The target is a Uma2 family endonuclease from Acetobacteraceae.

Target sequence: MDTVLDRPWTAEAFLAWEDRQEGKHEFDGQHVIEMTGGSIAHQRIVFNLCLALMGLIGDRPLLVVQEMRVRAGASVRYPDVVICAGPLDQTIRTLTDALAAFEVLSDDTATTDRVKKLLDYAALPSLRSYVLLEQTAVAATLFRREPGGPWIATAHTEGTLDLPGLGITLPLTDLYSGLSFPAG

Starting minibinder: MTYSERLTELVRQALEHLPESMAADLRKRFEKAAAEGDIEEMREVAHQLLVLVLKYNGDPVYGV

Modelled complex:
Amino acid sequence: MDTVLDRPWTAEAFLAWEDRQEGKHEFDGQHVIEMTGGSIAHQRIVFNLCLALMGLIGDRPLLVVQEMRVRAGASVRYPDVVICAGPLDQTIRTLTDALAAFEVLSDDTATTDRVKKLLDYAALPSLRSYVLLEQTAVAATLFRREPGGPWIATAHTEGTLDLPGLGITLPLTDLYSGLSFPAG
Amino acid sequence: MTYSERLTELVRQALEHLPESMAADLRKRFEKAAAEGDIEEMREVAHQLLVLVLKYNGDPVYGV
């Protein structure tokens, strides 16, 4: 490997470099960020989410995809779950047109720039919903927009998440099935 | 990290993307909520700041 330790400078160079790596990485337009594995709570929430979404989309031409990189302008991100339109070429390795993206928040060091992630996802023309799920409590933040409209944000600790344009009403407690959290 | 601490860090990051003049009232509102332990108000302010960040930093879909 002639240039194996060089850091990529563009999203295109990052994607080519990451194709040669065994682990997953994100690119924020400047830095390569190594991804770490999730907790049991993280994995359970992702599983519950996929199960609920698969039931809700039924026969519609939509795909629920896990752990797949999404190119957002100059950045490359790995949301935990993505909804996109199908069918897609089964050999693609990078999504460019996510309709909804979901992330289960981990305890992280102070170096994670969550606002930069929000801005990256918000810049995707196809994206109508971006959902952040807490893993330490039943809590979600839903960022959503209508076509041509502004982003809005709502907080949820109960009830449902309504995803615009998809006709999906997602019960929040279903995502946390089988988990319990200590009183704060 | 507690949920309260996550909201505080999120607000700190959001404020870095806004001019002080635009964010000052929301920052004061957040500080008051945090001092009172009012989690619901902290969450509400954090969300308003994030929406403001999206507007100020030029949402391509919003601006088209």
């Amino acid at each position: 490997m002639d240039t194996v330790l060089d850091r990529p400078w563009t999203a295109e160079a990052f994607l080519a470099w990451e194709d040669r790596q065994e682990g997953k990485h994100e690119f924020d337009g400047q830095h390569v960020i190594e991804m770490t594995g999730g907790s049991i709570a993280h994995q359970r929430i992702v599983f519950n989410l996929c199960l609920a979404l698969m039931g809700l989309i039924g026969d519609r031409p939509l795909l629920v995809v896990q752990e797949m990189r999404v190119r957002a302008g100059a950045s490359v991100r790995y949301p935990d779950v993505v909804i996109c339109a199908g069918p897609l070429d089964q050999t693609i390795r990078t999504l460019t047109d996510a309709l909804a993206a979901f992330e289960v928040l981990s305890d992280d060091t102070a170096t994670t720039d969550r606002v930069k992630k929000l801005l990256d996802y918000a810049a995707l023309p196809s994206l109508r919903s971006y959902v952040l799920l807490e893993q330490t409590a039943v809590a979600a933040t839903l960022f959503r927009r209508e076509p041509g409209g502004p982003w809005i944000a709502t907080a949820h600790t109960e009830g449902t998440l309504d995803l615009p344009g998809l006709g999906i009403t997602l019960p929040l407690t279903d995502l946390y099935s089988g988990l319990s959290f200590p009183a704060g | 990290m507690t949920y309260s601490e996550r909201l505080t860090e999120l607000v700190r990051q959001a404020l870095e993307h806004l001019p002080e003049s635009m964010a000052a009232d929301l920052r004061k509102r957040f500080e008051k909520a945090a001092a009172e332990g009012d989690i619901e108000e902290m969450r509400e302010v954090a969300h308003q700041l994030l929406v403001l960040v999206l507007k100020y930093n030029g949402d391509p879909v919003y601006g088209v």

Every structure and outcome here comes from computer prediction, and none has been measured in an experiment.

## Mutant 1

Q: Does mutating the binder with Met1Arg and Val53Glu improve predicted binding?

A: No, it is a large regression, and the starting design remains the working design. Val53, on the binder's third helix, lies against the target's Leu119, while Met1 only grazes the target's Asp107. The mutant cannot be placed reliably on the target. A charge beside a greasy leucine is a plausible cause, though neither mutation is tested alone.

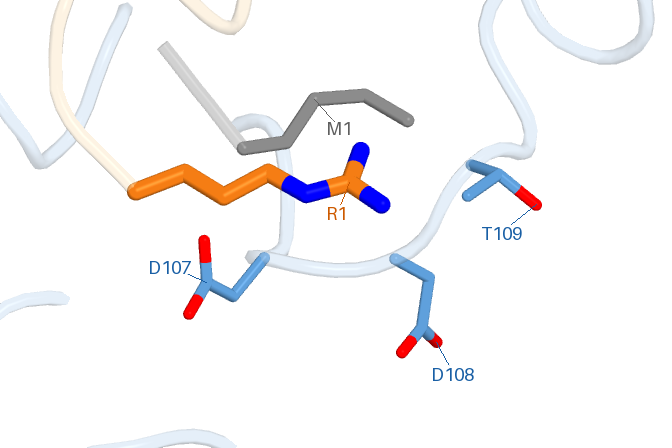
Met1Arg near the target's Asp107, Asp108 and Thr109, with the old side chain gray, the new one orange and target residues blue. In every panel, a dashed line is a polar contact in that particular model; the text follows the consensus of the predictions, so the two can differ.

## Mutant 2

Q: Are Asp59Gln and Pro60Asp harmful or helpful to the complex?

A: Helpful, by prediction, and both are kept. Neither original loop residue holds a lasting contact. Gln59 now rests against the target's Ala122 and Trp151 and hydrogen-bonds to that tryptophan. Asp60 meets the target's Pro150 and forms a backbone hydrogen bond with Trp151. Replacing proline frees a backbone NH, which may help. These gains appear to outweigh losses elsewhere, including the hydrogen bond from binder His47 to target Thr141.

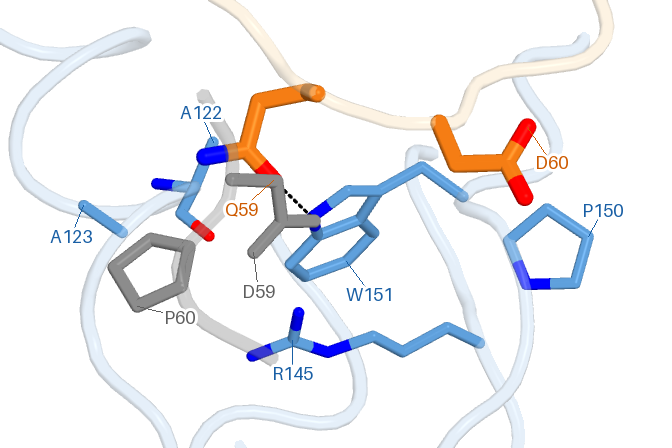
Asp59Gln and Pro60Asp near the target's Ala122, Pro150 and Trp151.

## Mutant 3

Q: How does Thr2Gly with Leu50Met compare with the working design in predicted affinity?

A: It falls short and is dropped. In the third helix, Met50 keeps leucine's contacts with the target's Leu118 and Phe143 and also reaches Val115. Gly2 gives up a faint contact with target Thr136, and binder Met1 and Arg6 lose hydrogen bonds to the target. Glycine may loosen the binder's N-terminus, but methionine could share the blame.

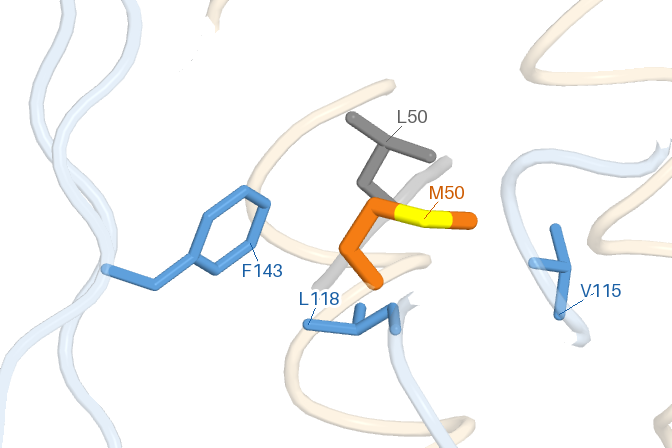
Leu50Met beside the target's Val115, Leu118 and Phe143.

## Mutant 4

Q: Plainly, do Tyr3Thr and Tyr62Glu help or harm binding?

A: They are predicted to help, and both join the working design. In the first helix, Thr3 trades tyrosine's contacts with target Glu134 and Ala137 for a hydrogen bond to Thr136. On the binder's strand, Glu62 keeps the backbone bond to target Trp151, loses the one to Ala153, and lies against Pro150 and Ile152. Binder Arg43 also gains a salt bridge to target Glu134, perhaps because the bulky Tyr3 is gone.

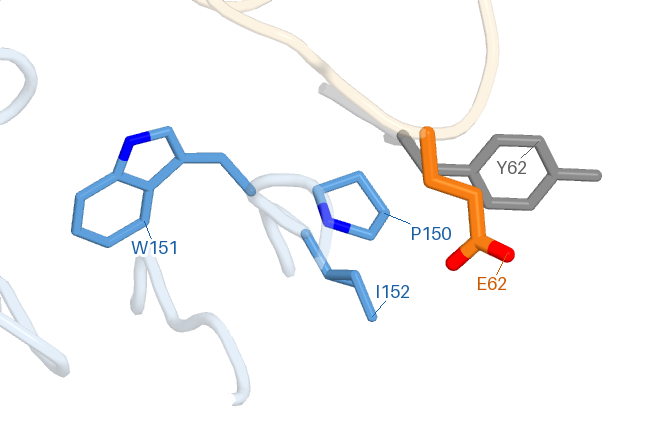
Tyr62Glu alongside the target's Pro150, Trp151 and Ile152.

## Mutant 5

Q: Is the mutant with Glu9Asp and Arg43Tyr an improvement?

A: No, predicted binding drops sharply, so it is discarded. Position 9 only brushes the target's Thr109 either way. Tyr43, in the third helix, loses arginine's salt bridge to target Glu134 and its contact with Ala139. A neutral ring cannot supply that charge pairing, which makes this the likelier cause.

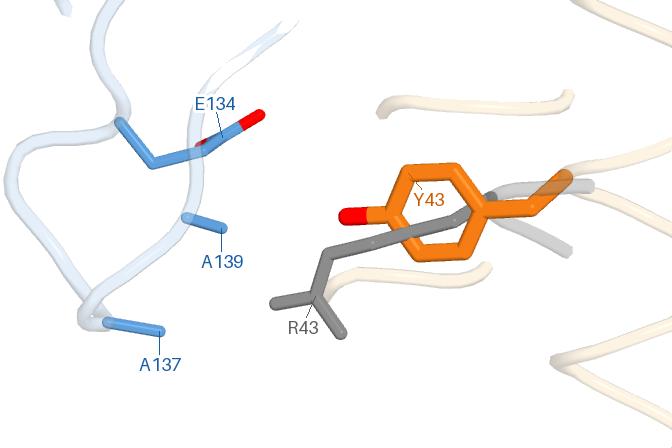
Arg43Tyr near the target's Glu134, Ala137 and Ala139.

## Mutant 6

Q: Is Val53Ile harmful or helpful?

A: Neither; it is predicted to be roughly neutral, and valine stays. Both branched, nonpolar side chains sit against the target's Val115 and Leu119. The extra carbon seems to fit without finding a new partner.

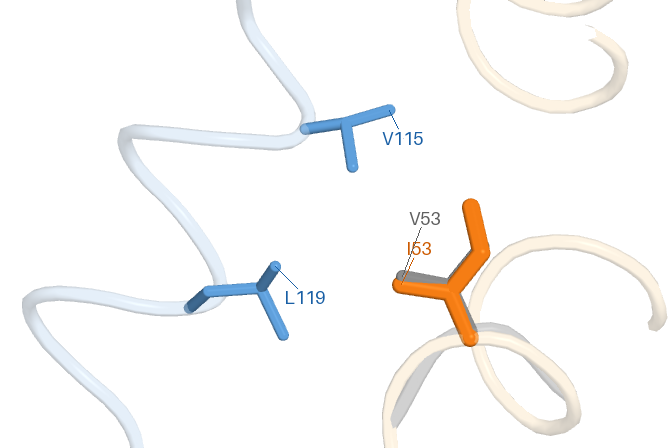
Val53Ile against the target's Val115 and Leu119.

## Mutant 7

Q: How does Ala14Leu measure up to the working design?

A: It falls far short in predicted affinity and is not kept. Ala14, in the first helix, just skims the target's Val115, and leucine makes fuller contact. But binder Gln13 loses contact with target Asp113, Leu50 with Leu118, and Val53 with Val115. The larger side chain probably acts as a wedge, so one gained contact disrupts its neighbors.

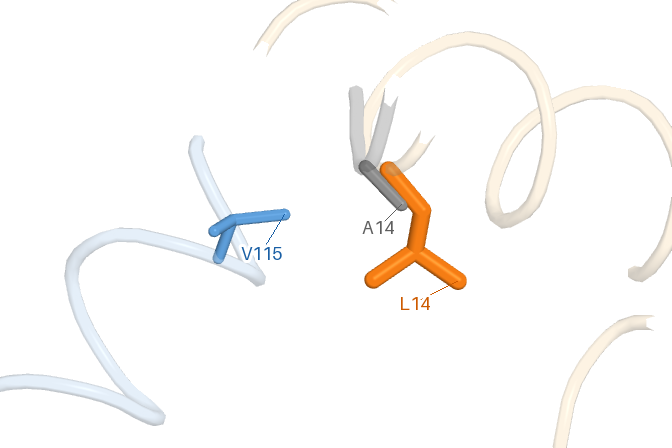
Ala14Leu next to the target's Val115.

## Mutant 8

Q: Does Arg6Tyr help or harm?

A: It helps predicted binding and is carried forward. By this stage Arg6, in the first helix, makes only glancing contact with the target's Leu105 and Thr136. Tyrosine lies against Leu105 and Ser106 and hydrogen-bonds to the Leu105 backbone. A rigid ring with a polar tip seems to suit this loop, and it also removes a positive charge near the target's Arg114.

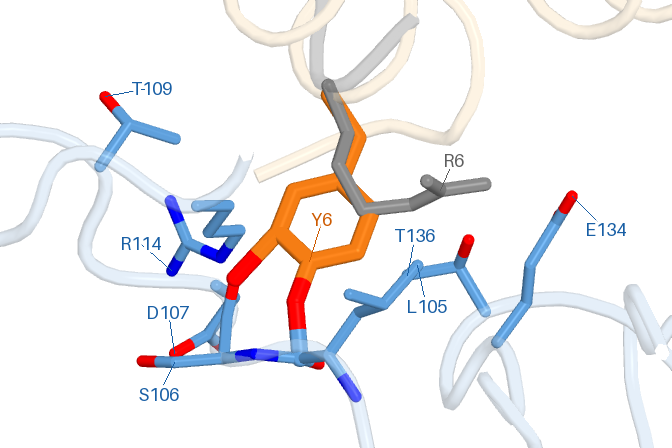
Arg6Tyr among target residues including Leu105, Ser106, Arg114 and Glu134.

## Mutant 9

Q: Do Tyr6Ala and Leu50Asp add up to an improvement?

A: No, they bring a large predicted regression and are dropped. No dependable arrangement of the complex emerges. Alanine removes the ring that meets the target's Leu105 and Ser106, while aspartate brings a charge to where leucine meets target Leu118 and Phe143. Burying a charge is usually costly, but either mutation could contribute.

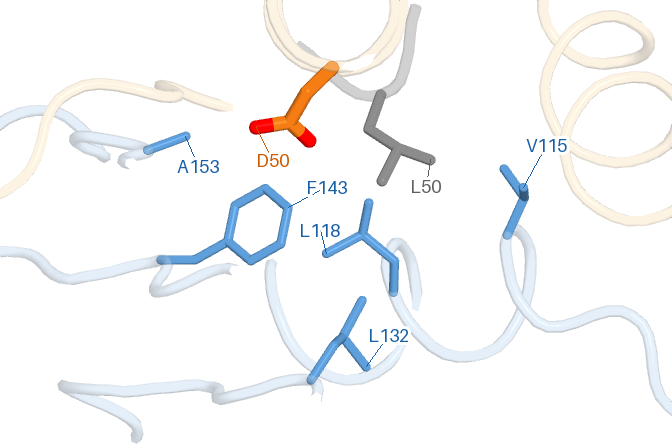
Leu50Asp laid onto the earlier design's pose, near the target's Val115, Leu118 and Phe143.

## Mutant 10

Q: Are Leu50Ile and Val61Met harmful or helpful?

A: Very harmful in the prediction, so neither stays. Ile50 still meets the target's Leu118 and Phe143, but Met61, on the strand, loses valine's contact with target Trp151. The first helix also changes partners, with binder Thr3 and His17 losing hydrogen bonds to target Thr136 and Asp113. Isoleucine's branching may shift the fit, or the lost tryptophan contact may matter more.

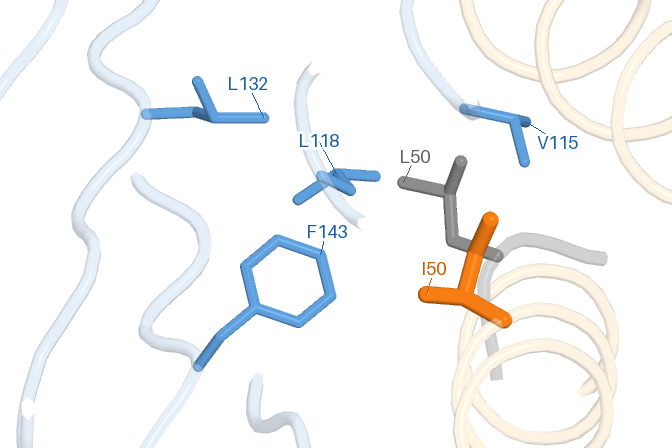
Leu50Ile among the target's Val115, Leu118, Leu132 and Phe143.

## Mutant 11

Q: Where does Tyr6Arg with Glu62Phe stand against the working design?

A: Far below it in predicted affinity, and the pair is set aside. Arg6 forms a salt bridge to target Glu134 and a hydrogen bond to Thr136, but gives up tyrosine's hold on Leu105 and Ser106. Phe62 loses the contacts with target Pro150 and Ile152 and the backbone bond to Trp151. Mutant 8 already favors tyrosine over arginine, and the loosened strand probably adds to the cost.

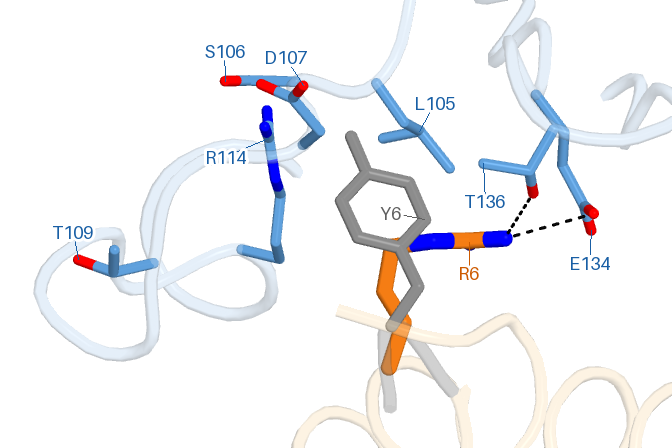
Tyr6Arg among target residues including Leu105, Ser106, Glu134 and Thr136.

## Mutant 12

Q: Simply put, do Ile39Val and His47Phe help or harm?

A: They help, according to the prediction, and both are adopted. Both sit in the third helix. Position 39 goes from no lasting contact to a faint one with the target's Gly184. Phe47 keeps histidine's contacts with target Ala153 and Thr154 and adds Thr141 and Ala155. A nonpolar ring covering these small strand residues is the likelier source of the gain, although it is not tested alone.

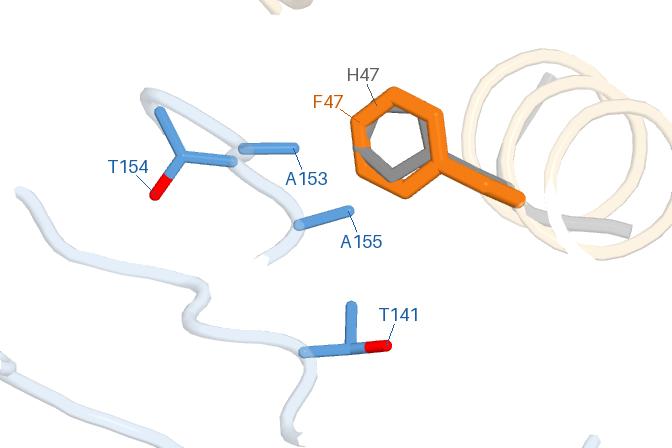
His47Phe over the target's Thr141, Ala153, Thr154 and Ala155.

## Mutant 13

Q: Do Gly63Ile and Val64Gln represent an improvement?

A: Yes, a predicted improvement, and both enter the working design. Ile63, like glycine, hardly reaches the target's Ala153. Gln64 keeps the backbone bond to Ala153 and adds contact with target Ile152, as does binder Glu62. Isoleucine favors strand conformations more than glycine does, so a steadier strand may contribute alongside the new contacts.

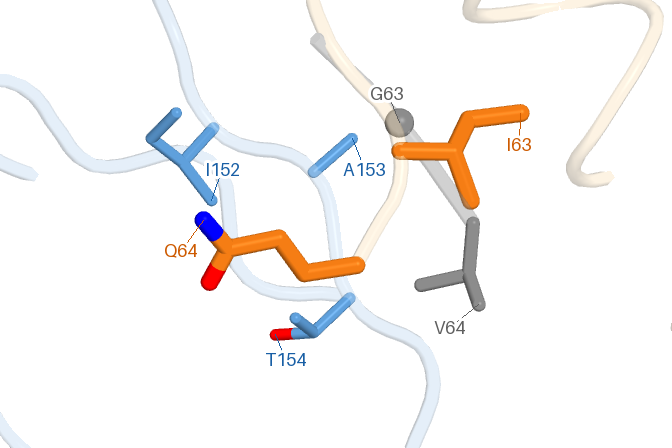
Gly63Ile and Val64Gln beside the target's Ile152, Ala153 and Thr154.

## Mutant 14

Q: Is Arg43Lys with Val51Thr harmful or helpful?

A: Strongly harmful to the modelled complex, and neither is kept. Lys43 is still positive, yet it holds neither the salt bridge to target Glu134 nor the contact with Ala139. Thr51 loses valine's light touch on target Ala153, and binder Thr3 loses its bond to target Thr136. Together with mutant 5, this suggests that arginine's reach and forked tip matter, though both tests include a second mutation.

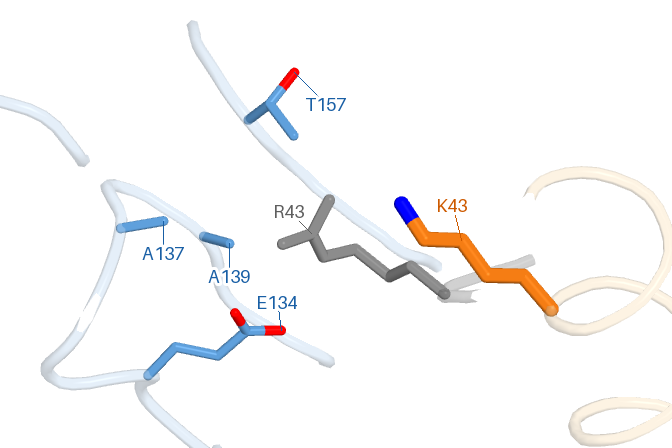
Arg43Lys near the target's Glu134, Ala137 and Ala139.

## Mutant 15

Q: How do Leu10Val and Leu54Arg fare against the working design?

A: They fall far short in predicted binding and are dropped. The mutant finds no convincing position on the target. Leu10, in the first helix, only grazes target Arg114 and Val115, whereas Leu54, in the third, sits against Leu118 and Phe143. A charge on that hydrophobic patch is the stronger suspect.

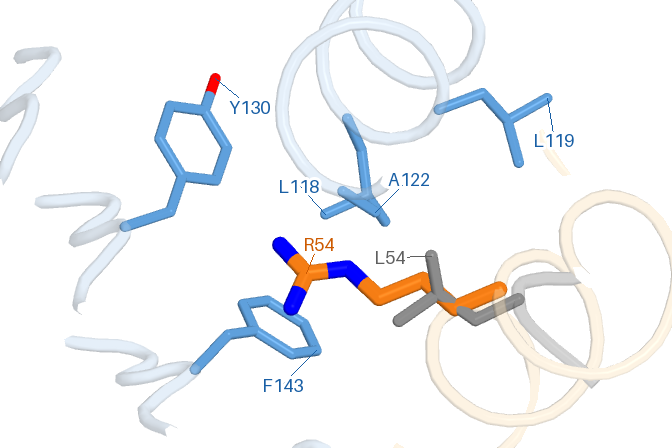
Leu54Arg laid onto the earlier design's pose, near the target's Leu118, Leu119 and Phe143.

## Mutant 16

Q: Do Met1Ile and Ile63Thr help or harm binding?

A: Neither, really: the prediction hardly moves, and the working design stands. Ile1 meets the target's Asp107 as methionine does, and Thr63 stays in marginal contact with target Ala153. Binder Glu62 loses its contact with target Ile152 at no evident cost. Threonine also favors strands, which may explain why it can replace isoleucine.

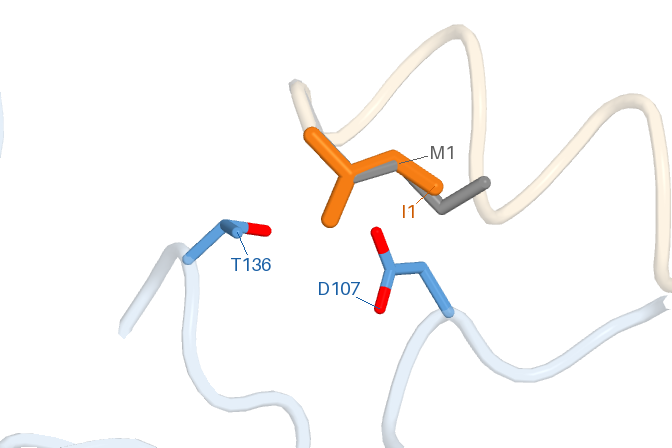
Met1Ile near the target's Asp107 and Thr136.

## Mutant 17

Q: Does Leu50Ala with Leu54Glu improve on the working design?

A: No, it is a severe predicted regression and is discarded. The complex has no trustworthy modelled structure. Both leucines cover the target's Leu118 and Phe143. Alanine probably leaves a gap while glutamate adds an ill-placed charge. Mutant 15 suffers similarly with the opposite charge at position 54, suggesting a need for nonpolar contact there.

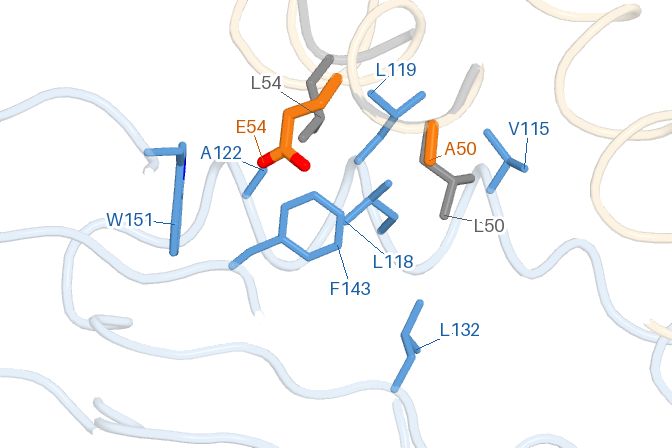
Leu50Ala and Leu54Glu laid onto the earlier design's pose, near the target's Leu118, Leu119 and Phe143.

## Mutant 18

Q: Are Leu10Met and Leu50Phe harmful or helpful?

A: Neither; the computed effect is roughly neutral, so both leucines stay. Met10 reaches the target's Leu105. Phe50 keeps target Leu118 and exchanges Phe143 for Val115 and Leu132. Binder Tyr6 gains contacts with target Ser106 and Asp107, while His17 loses contacts with Asp113 and Lys116. The gains and losses appear to cancel.

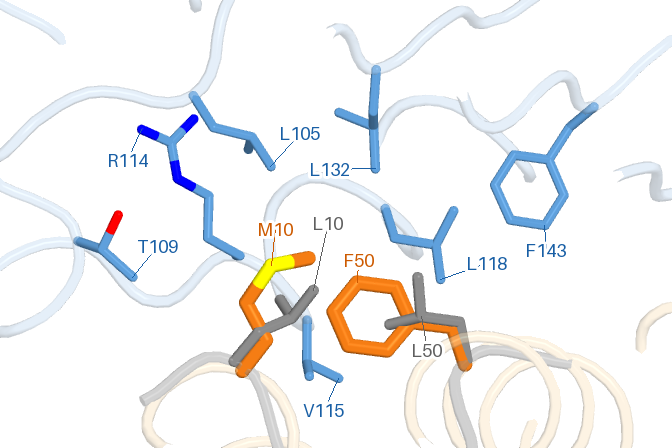
Leu10Met and Leu50Phe near the target's Leu105, Val115, Leu118, Leu132 and Phe143.

## What this target wants

The best design overall is mutant 13, which carries Tyr3Thr, Arg6Tyr, Ile39Val, His47Phe, Asp59Gln, Pro60Asp, Tyr62Glu, Gly63Ile and Val64Gln. Its interface is modelled with confidence, and it is predicted to bind far better than the starting design.

Final sequence: MTTSEYLTELVRQALEHLPESMAADLRKRFEKAAAEGDVEEMREVAFQLLVLVLKYNGQDVEIQ

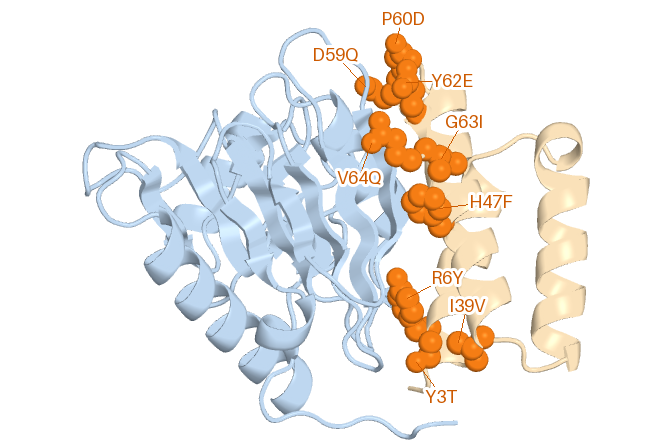
The final complex, with the target pale blue, the binder pale orange and side chains that differ from the start shown as orange spheres.

The predictions favor a hydrophobic center on the binder's third helix. Leu50 and Leu54 cover the target's Leu118 and Phe143, valine or isoleucine at 53 meets Val115 and Leu119, and Phe47 spreads across Thr141 and Ala153 to Ala155. Nearby, they favor Arg43 paired with the target's Glu134.

On the first helix, they favor Tyr6 against the target's Leu105, a hydrogen-bonding Thr3 by Thr136, and a small Ala14 by Val115. Binder Gln13 and His17 supply hydrogen bonds around target Thr112 to Arg114, though neither is varied. At the C-terminus, the favored arrangement pairs binder residues 60 to 64 with the backbone of target Trp151 and Ala153, while binder Gln59 and Val61 lie against the tryptophan.

The predictions argue against charge at binder positions 50, 53 and 54, extra bulk at 14, replacing Arg43, and mutations that pull the strand off the target. Apart from position 14, these warnings rest on paired mutations, so the blame is inferred.